# A nanobody against a bacterial helix-turn-helix transcriptional regulator

The surface of this regulator covered by the nanobody has two parts. One is a helical face near the N terminus, where glutamines and basic side chains surround a patch of alanine and leucine. The other is a glutamate-rich stretch near the C terminus, partly helix and partly loop. All structures and binding outcomes described here are computed rather than measured.

Target sequence: MNDPQIEQKLIQVGQRLKALRKAKGYTNYEQFAYEHNIGRAQYGRYEKGSDLRLSSLFKVLQAMDISPEEFFREGFEEIGKNDK

Starting nanobody: QVQLVESGGGVVQPGRSLRLSCAASGSNFRIFFMGWYRQAPGKQRELVASIIVSTGKTNYADSVKGRFTISRDNSKNTMYLQMNSLKPEDTAVYYCYAVPFERDPGGFLTLNEYWGQGTQVTVSS

Computed backbone of the complex, before any changes:
Amino acid sequence: MNDPQIEQKLIQVGQRLKALRKAKGYTNYEQFAYEHNIGRAQYGRYEKGSDLRLSSLFKVLQAMDISPEEFFREGFEEIGKNDK
Amino acid sequence: QVQLVESGGGVVQPGRSLRLSCAASGSNFRIFFMGWYRQAPGKQRELVASIIVSTGKTNYADSVKGRFTISRDNSKNTMYLQMNSLKPEDTAVYYCYAVPFERDPGGFLTLNEYWGQGTQVTVSS
Repeated sequence: MNDPQIEQKLIQVGQRLKALRKAKGYTNYEQFAYEHNIGRAQYGRYEKGSDLRLSSLFKVLQAMDISPEEFFREGFEEIGKNDK
Repeated sequence: QVQLVESGGGVVQPGRSLRLSCAASGSNFRIFFMGWYRQAPGKQRELVASIIVSTGKTNYADSVKGRFTISRDNSKNTMYLQMNSLKPEDTAVYYCYAVPFERDPGGFLTLNEYWGQGTQVTVSS
């Protein structure tokens, strides 16, 4: 994907996942993925901003015990806005 | 940029209490997540407690559940760790940790990690 704004939103999702994993006490992303039956390499790519299916995101959010509303509540207000 | 400053560490006897504070300062930032980590000599840095700012959800290491309480003063961007019933095993350097929203030079919102300098807590008889 070569749209810089969309690419940045995917990076933001990945950073959010990394922060939430650490908030749950997992210093190692592979441990988190393994414990929750998520592909380790696949999850690692999510944290780095790789695009993912909504179903995959929802599975990860379930493992984090956070709703989609809570996950997106802050920091995504700019989606759908045009900067001049 | 965000600066984190811890305070409240010290030397106490087992069974006593301490309260750590962490003040976050800087311009044009909002905190997504804050927490306390600790590192004892020869051990890896471990999470003690965390709080997600927007939801208020907290998490604690099993070793401190029921004894430690994390809290925040939203108006001051200050986080606290109330440490009750301290044990020798709690001896460590305690680090404030925060993940604020920041804008990079291109104007994109990012999450960056910041650490405080650490404050020593020593529990000895």

Residues are numbered sequentially along each chain, not by an antibody scheme. Each mutant is compared with the parent sequence, meaning the best design up to that point. Changes are always in the binder.

## CDR1 and CDR3 along the helix and acidic loop

Predicted binding affinity following R30A, in CDR1, turns out lower. In the parent, R30 only grazes the target's E74 and G75, and the alanine mutant cannot be placed reliably on the target. So light a contact explains little, but a positive charge may be useful near this acidic loop even without a close pairing. The binder keeps R30.

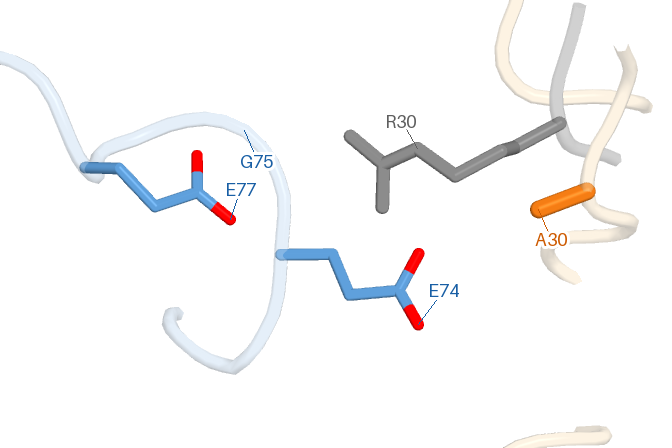
R30A near target E74, G75 and E77, with the old side chain in gray, the new one in orange and target residues in blue. Each close-up shows one of several predicted models, with close polar atoms joined by dashes; the discussion ignores those that don't recur across predictions.

According to the prediction, L111F in CDR3 makes the binder worse at holding the target. L111 lies against Q15 and R16 of the target helix, and its backbone hydrogen-bonds to Q15. The mutant has no dependable modelled position. A rigid, larger ring may not fit where leucine does while leaving the backbone close enough to bond, and leucine stays.

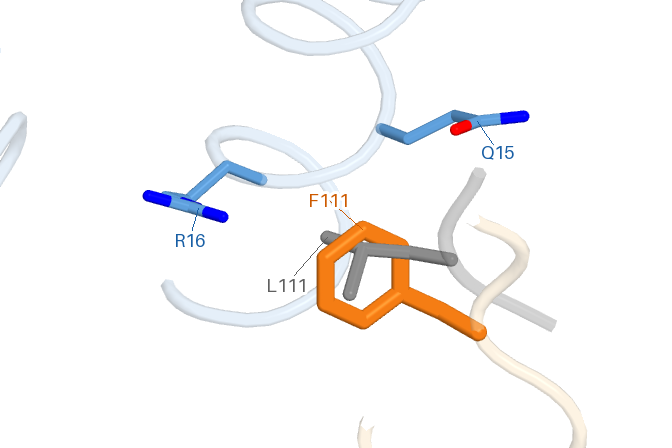
L111F beside target Q15 and R16.

For F33H, in CDR1, the computed call is no difference. Histidine rests on the target's A19 and A23 just as phenylalanine does. These small side chains apparently accept a flat ring even when it is more polar. With nothing gained, the change is not adopted.

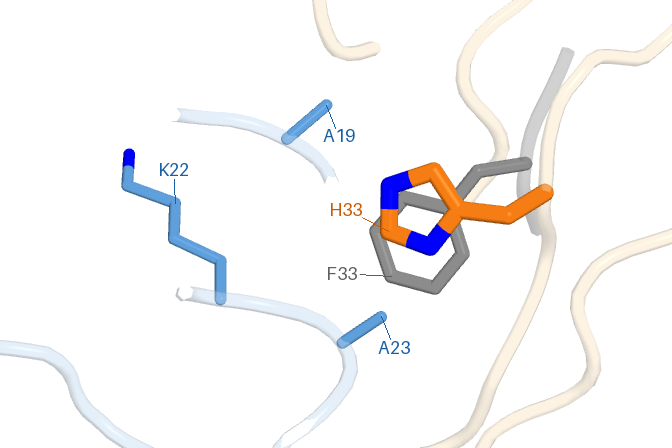
F33H with target A19, K22 and A23.

In comparison to the parent sequence, the binder carrying F101L in CDR3 shows a predicted loss of affinity for the target. F101 contacts both R16 on the target helix and E74 in the acidic loop, spanning the two parts of the site. No trustworthy complex emerges with leucine. It is still hydrophobic, but lacks the broad aromatic face that can lie along an arginine, which may be why it falls short.

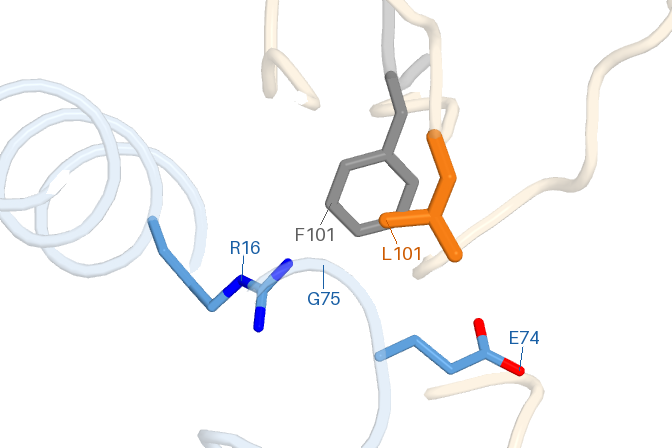
F101L among target R16, E74 and G75.

The model output for F108N, also in CDR3, is unaltered binding to the target. F108 touches Q5 and Q8 at the start of the target helix, whereas the smaller asparagine reaches only Q8. The ring seems to contribute little at this polar edge of the site. The parent is retained.

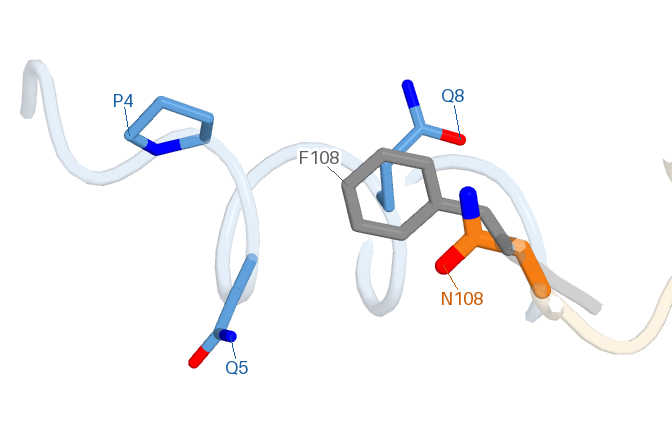
F108N near target P4, Q5 and Q8.

## CDR2 and CDR3 at the C-terminal stretch

In summary, K57V in CDR2 is a predicted setback. K57 forms a salt bridge with the target's E70 and a hydrogen bond to the backbone of D65. Valine is short and uncharged and can supply neither, a likely reason that the mutant's placement is uncertain. Lysine remains.

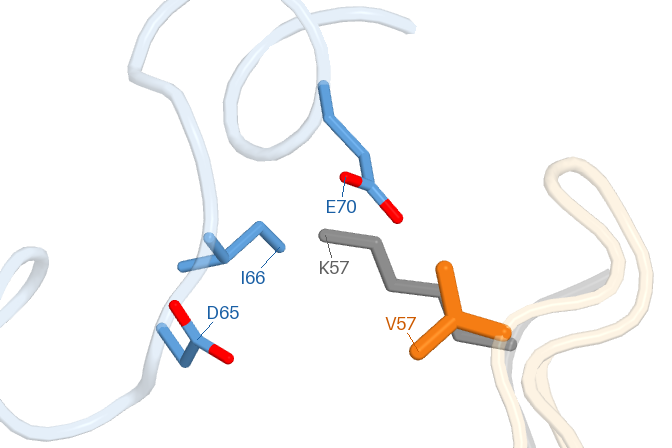
K57V with target D65, I66 and E70.

Computed affinity following F101H in CDR3 turns out lower. The phenylalanine contacts with target R16 and E74 give way to a complex that cannot be modelled with confidence. Histidine is aromatic, but smaller and more polar. Together with the leucine result, this suggests that the position needs both a ring and a sizeable nonpolar surface.

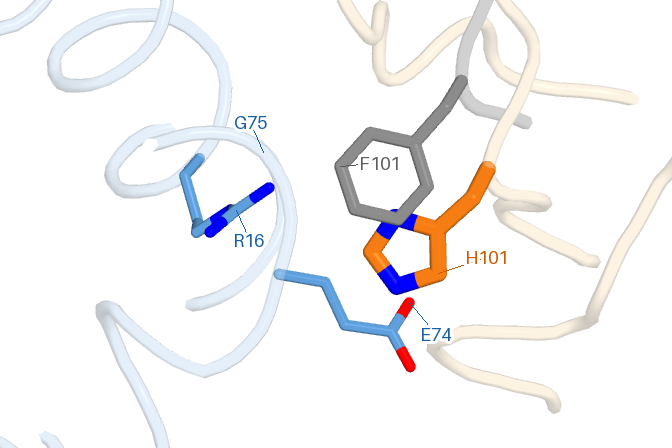
F101H among target R16, E74 and G75.

According to the prediction, R103Q in CDR3 makes the binder better at holding the target. The arginine's salt bridge with target E78 disappears, and glutamine settles against I79 instead. Further along CDR3, F108 gains contact with the target's Q12, while L109 makes a backbone hydrogen bond to Q12 and meets E77. The benefit may therefore come from the way the whole loop sits, outweighing an exposed salt bridge. This mutant becomes the parent sequence.

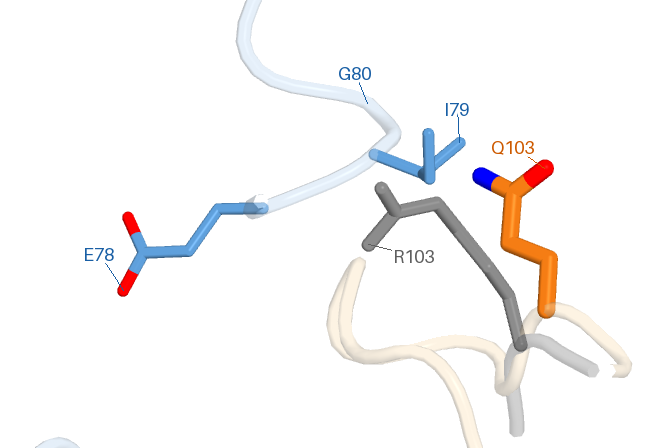
R103Q beside target E78, I79 and G80.

For F101Y on this new parent, the computed call is no difference. F101 now contacts the target's R16, E74 and G75, and tyrosine keeps R16 and G75 but not E74. Preserving the six-membered ring seems sufficient in this setting, though the added hydroxyl brings no advantage. Phenylalanine is kept.

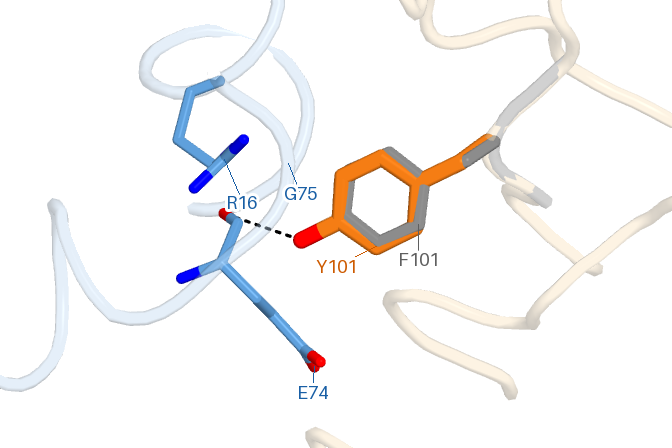
F101Y among target R16, E74 and G75.

## The helix around target A19 and K22

In comparison to the parent sequence, the binder carrying V99D in CDR3 shows a predicted gain in affinity for the target. Valine only brushes the target's A19, whereas aspartate forms a salt bridge with K22. Nearby, the binder's Y97 gains a hydrogen bond to K22, and framework L47 meets A23. Framework Y37 loses its bond to the K22 backbone, and L111 no longer lies against Q15. Replacing an underused hydrophobic group with a partner for the lysine plausibly outweighs these losses. D99 joins Q103 in the parent.

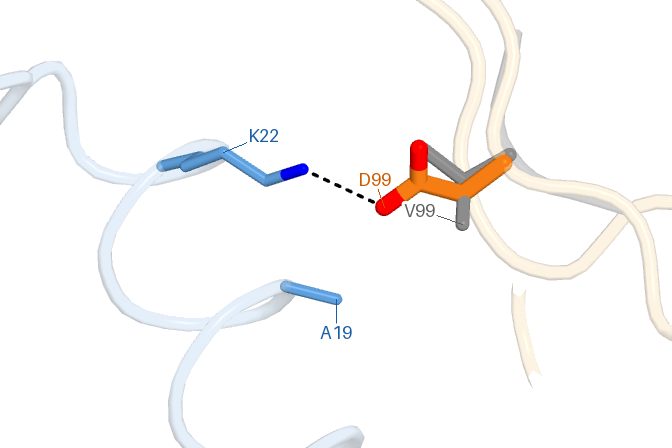
V99D with target A19 and K22.

The model output for F33W, in CDR1, is improved binding to the target. In the current parent, F33 sits against the target's K22 and A23. Tryptophan keeps these contacts, extends over A19 and hydrogen-bonds to its backbone, although N59 in CDR2 loses a bond to the backbone of A23. Histidine, also a potential donor, gave no gain in the starting design, so the indole's size and reach probably matter. W33 is carried forward.

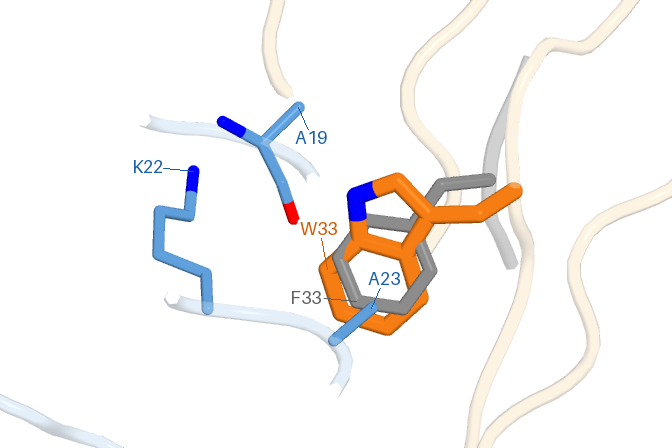
F33W with target A19, K22 and A23.

In summary, F32E in CDR1 is a large predicted setback. F32 covers the target's R16, A19 and L20, and without it no reliable arrangement of the complex is found. Glutamate could in principle pair with R16, but it would also put a charge against alanine and leucine, with the acidic E74 nearby. Nonpolar cover appears to be what this patch requires, and F32 stays.

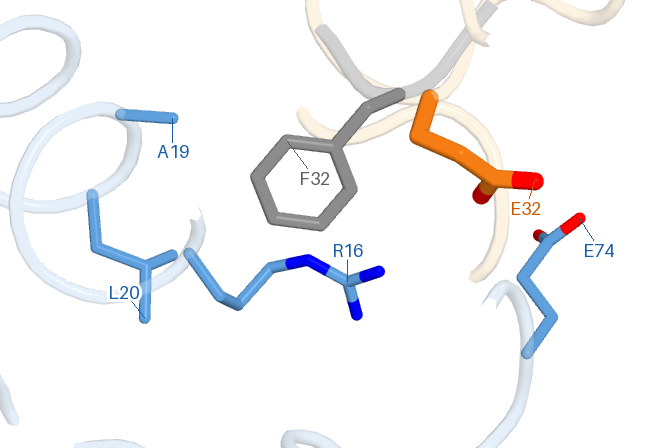
F32E, with the mutant laid onto the earlier design's pose, near target R16, A19, L20 and E74.

Predicted affinity following Y97E, at the base of CDR3, turns out much lower. The tyrosine's hydrogen bond to target K22 becomes a salt bridge. The binder also gains contacts from I52 to A23, S54 to E74 and E113 to K18. However, W33 loses both its packing and its hydrogen bond at A19, and L47 leaves A23. With the binder's D99 and E113 already close to K22, another acid may crowd the charges and shift the binder off its better contacts. The change is discarded.

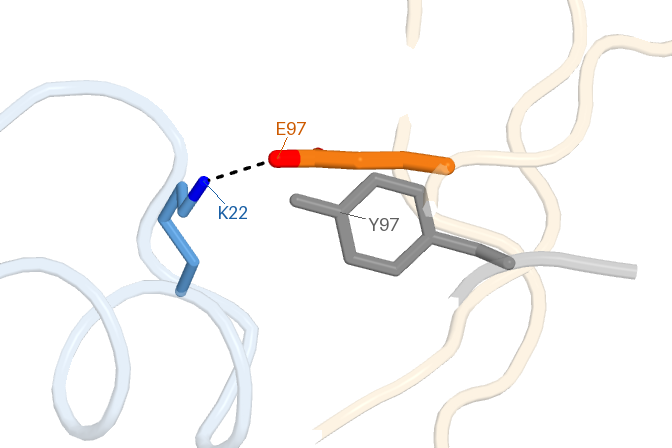
Y97E beside target K22.

## Around target R16, R73 and I79

According to the prediction, F101Y in CDR3 makes the present parent, which includes D99 and W33, much worse at holding the target. Tyrosine hydrogen-bonds to target R16 and still lies against R16 and G75, but gives up E74. Elsewhere, L47 loses A23, and S54 in CDR2 loses its backbone hydrogen bond to R73. The same change was neutral earlier, so the interface may now have less freedom to accommodate a hydroxyl. F101 is retained.

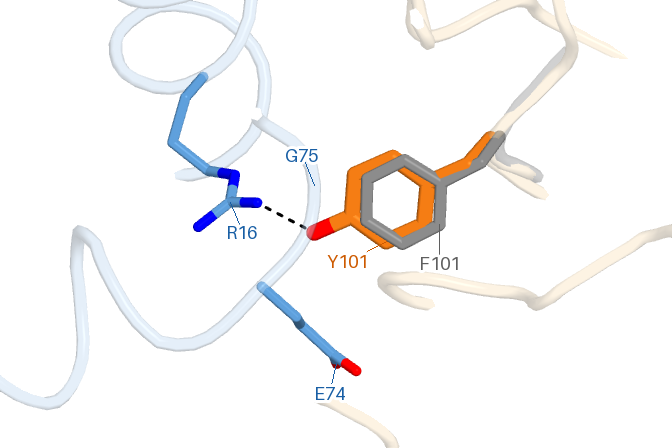
F101Y in the parent containing D99 and W33, with target R16, E74 and G75.

For T55N, in CDR2, the computed call is far worse. Threonine rests against the target's E70, and asparagine hydrogen-bonds to it instead. The neighboring S54 again loses its backbone bond to R73. The branched threonine may hold this turn in the shape that bond needs, although the contacts alone hardly explain so large a drop. T55 stays.

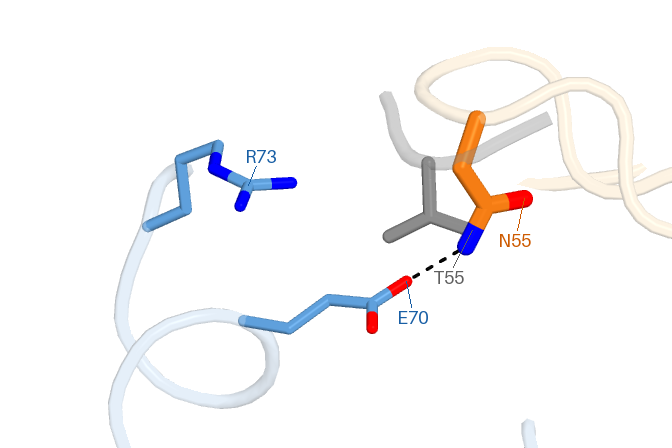
T55N with target E70 and R73.

In comparison to the parent sequence, the binder carrying the CDR3 reversion Q103R shows essentially no change in predicted affinity. Glutamine lies against target I79, while arginine only skims E77 and I79 and does not recover its salt bridge with E78. The earlier advantage of glutamine thus seems to depend on the surrounding sequence. The parent keeps Q103.

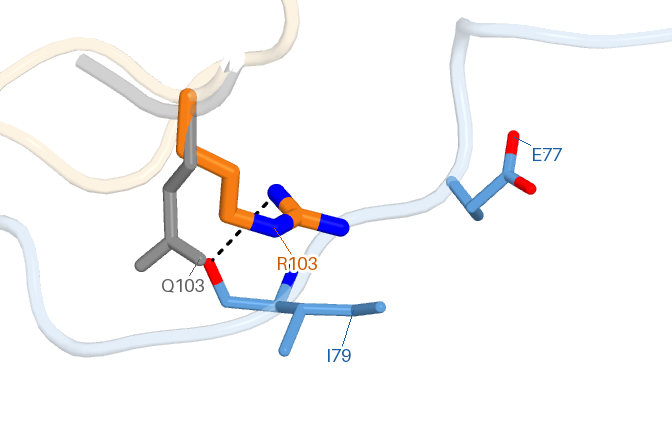
Q103R near target E77 and I79.

## The resulting complex

The best design overall carries F33W + V99D + R103Q. It is predicted to bind far better than the starting nanobody, with moderate confidence in the modelled interface.

Final nanobody: QVQLVESGGGVVQPGRSLRLSCAASGSNFRIFWMGWYRQAPGKQRELVASIIVSTGKTNYADSVKGRFTISRDNSKNTMYLQMNSLKPEDTAVYYCYADPFEQDPGGFLTLNEYWGQGTQVTVSS

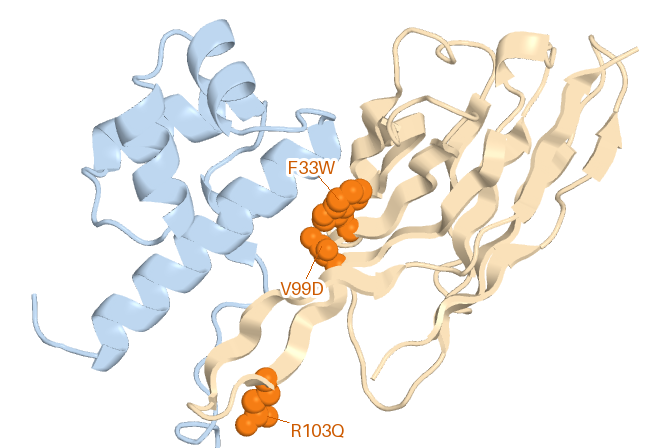
The whole final complex, with the target in pale blue, the binder in pale orange and side chains that differ from the start as orange spheres.

In this model, the binder's R30 forms salt bridges with E74 and E77, consistent with the cost of removing it. Target K22 is engaged by Y97 and E113. The salt bridge seen when D99 was introduced is not evident here, so the explanation for that gain remains tentative.

## What the target wants from a binder

The predictions favor aromatic and nonpolar cover on the target helix from Q15 to A23. In the binder, this means phenylalanine at 32 over R16, A19 and L20, tryptophan at 33 reaching the A19 backbone, leucine at 111, and phenylalanine at 101 between R16 and the acidic loop. Near target K22, they favor aspartate at 99 alongside tyrosine at 97. Facing the acidic stretch, they favor arginine at 30 and lysine at 57, with threonine at 55 and the S54 backbone bond to R73 intact. Binder positions 103 and 108 appear more tolerant.

The changes to avoid, by these predictions, are an acid at 32 or 97, a bulky ring at 111, asparagine at 55, and loss of the basic side chain at 30 or 57. At 101, leucine and histidine fare worse, and tyrosine is at best neutral. A new hydrogen bond or salt bridge is no assurance of better predicted binding when established contacts elsewhere are lost with it.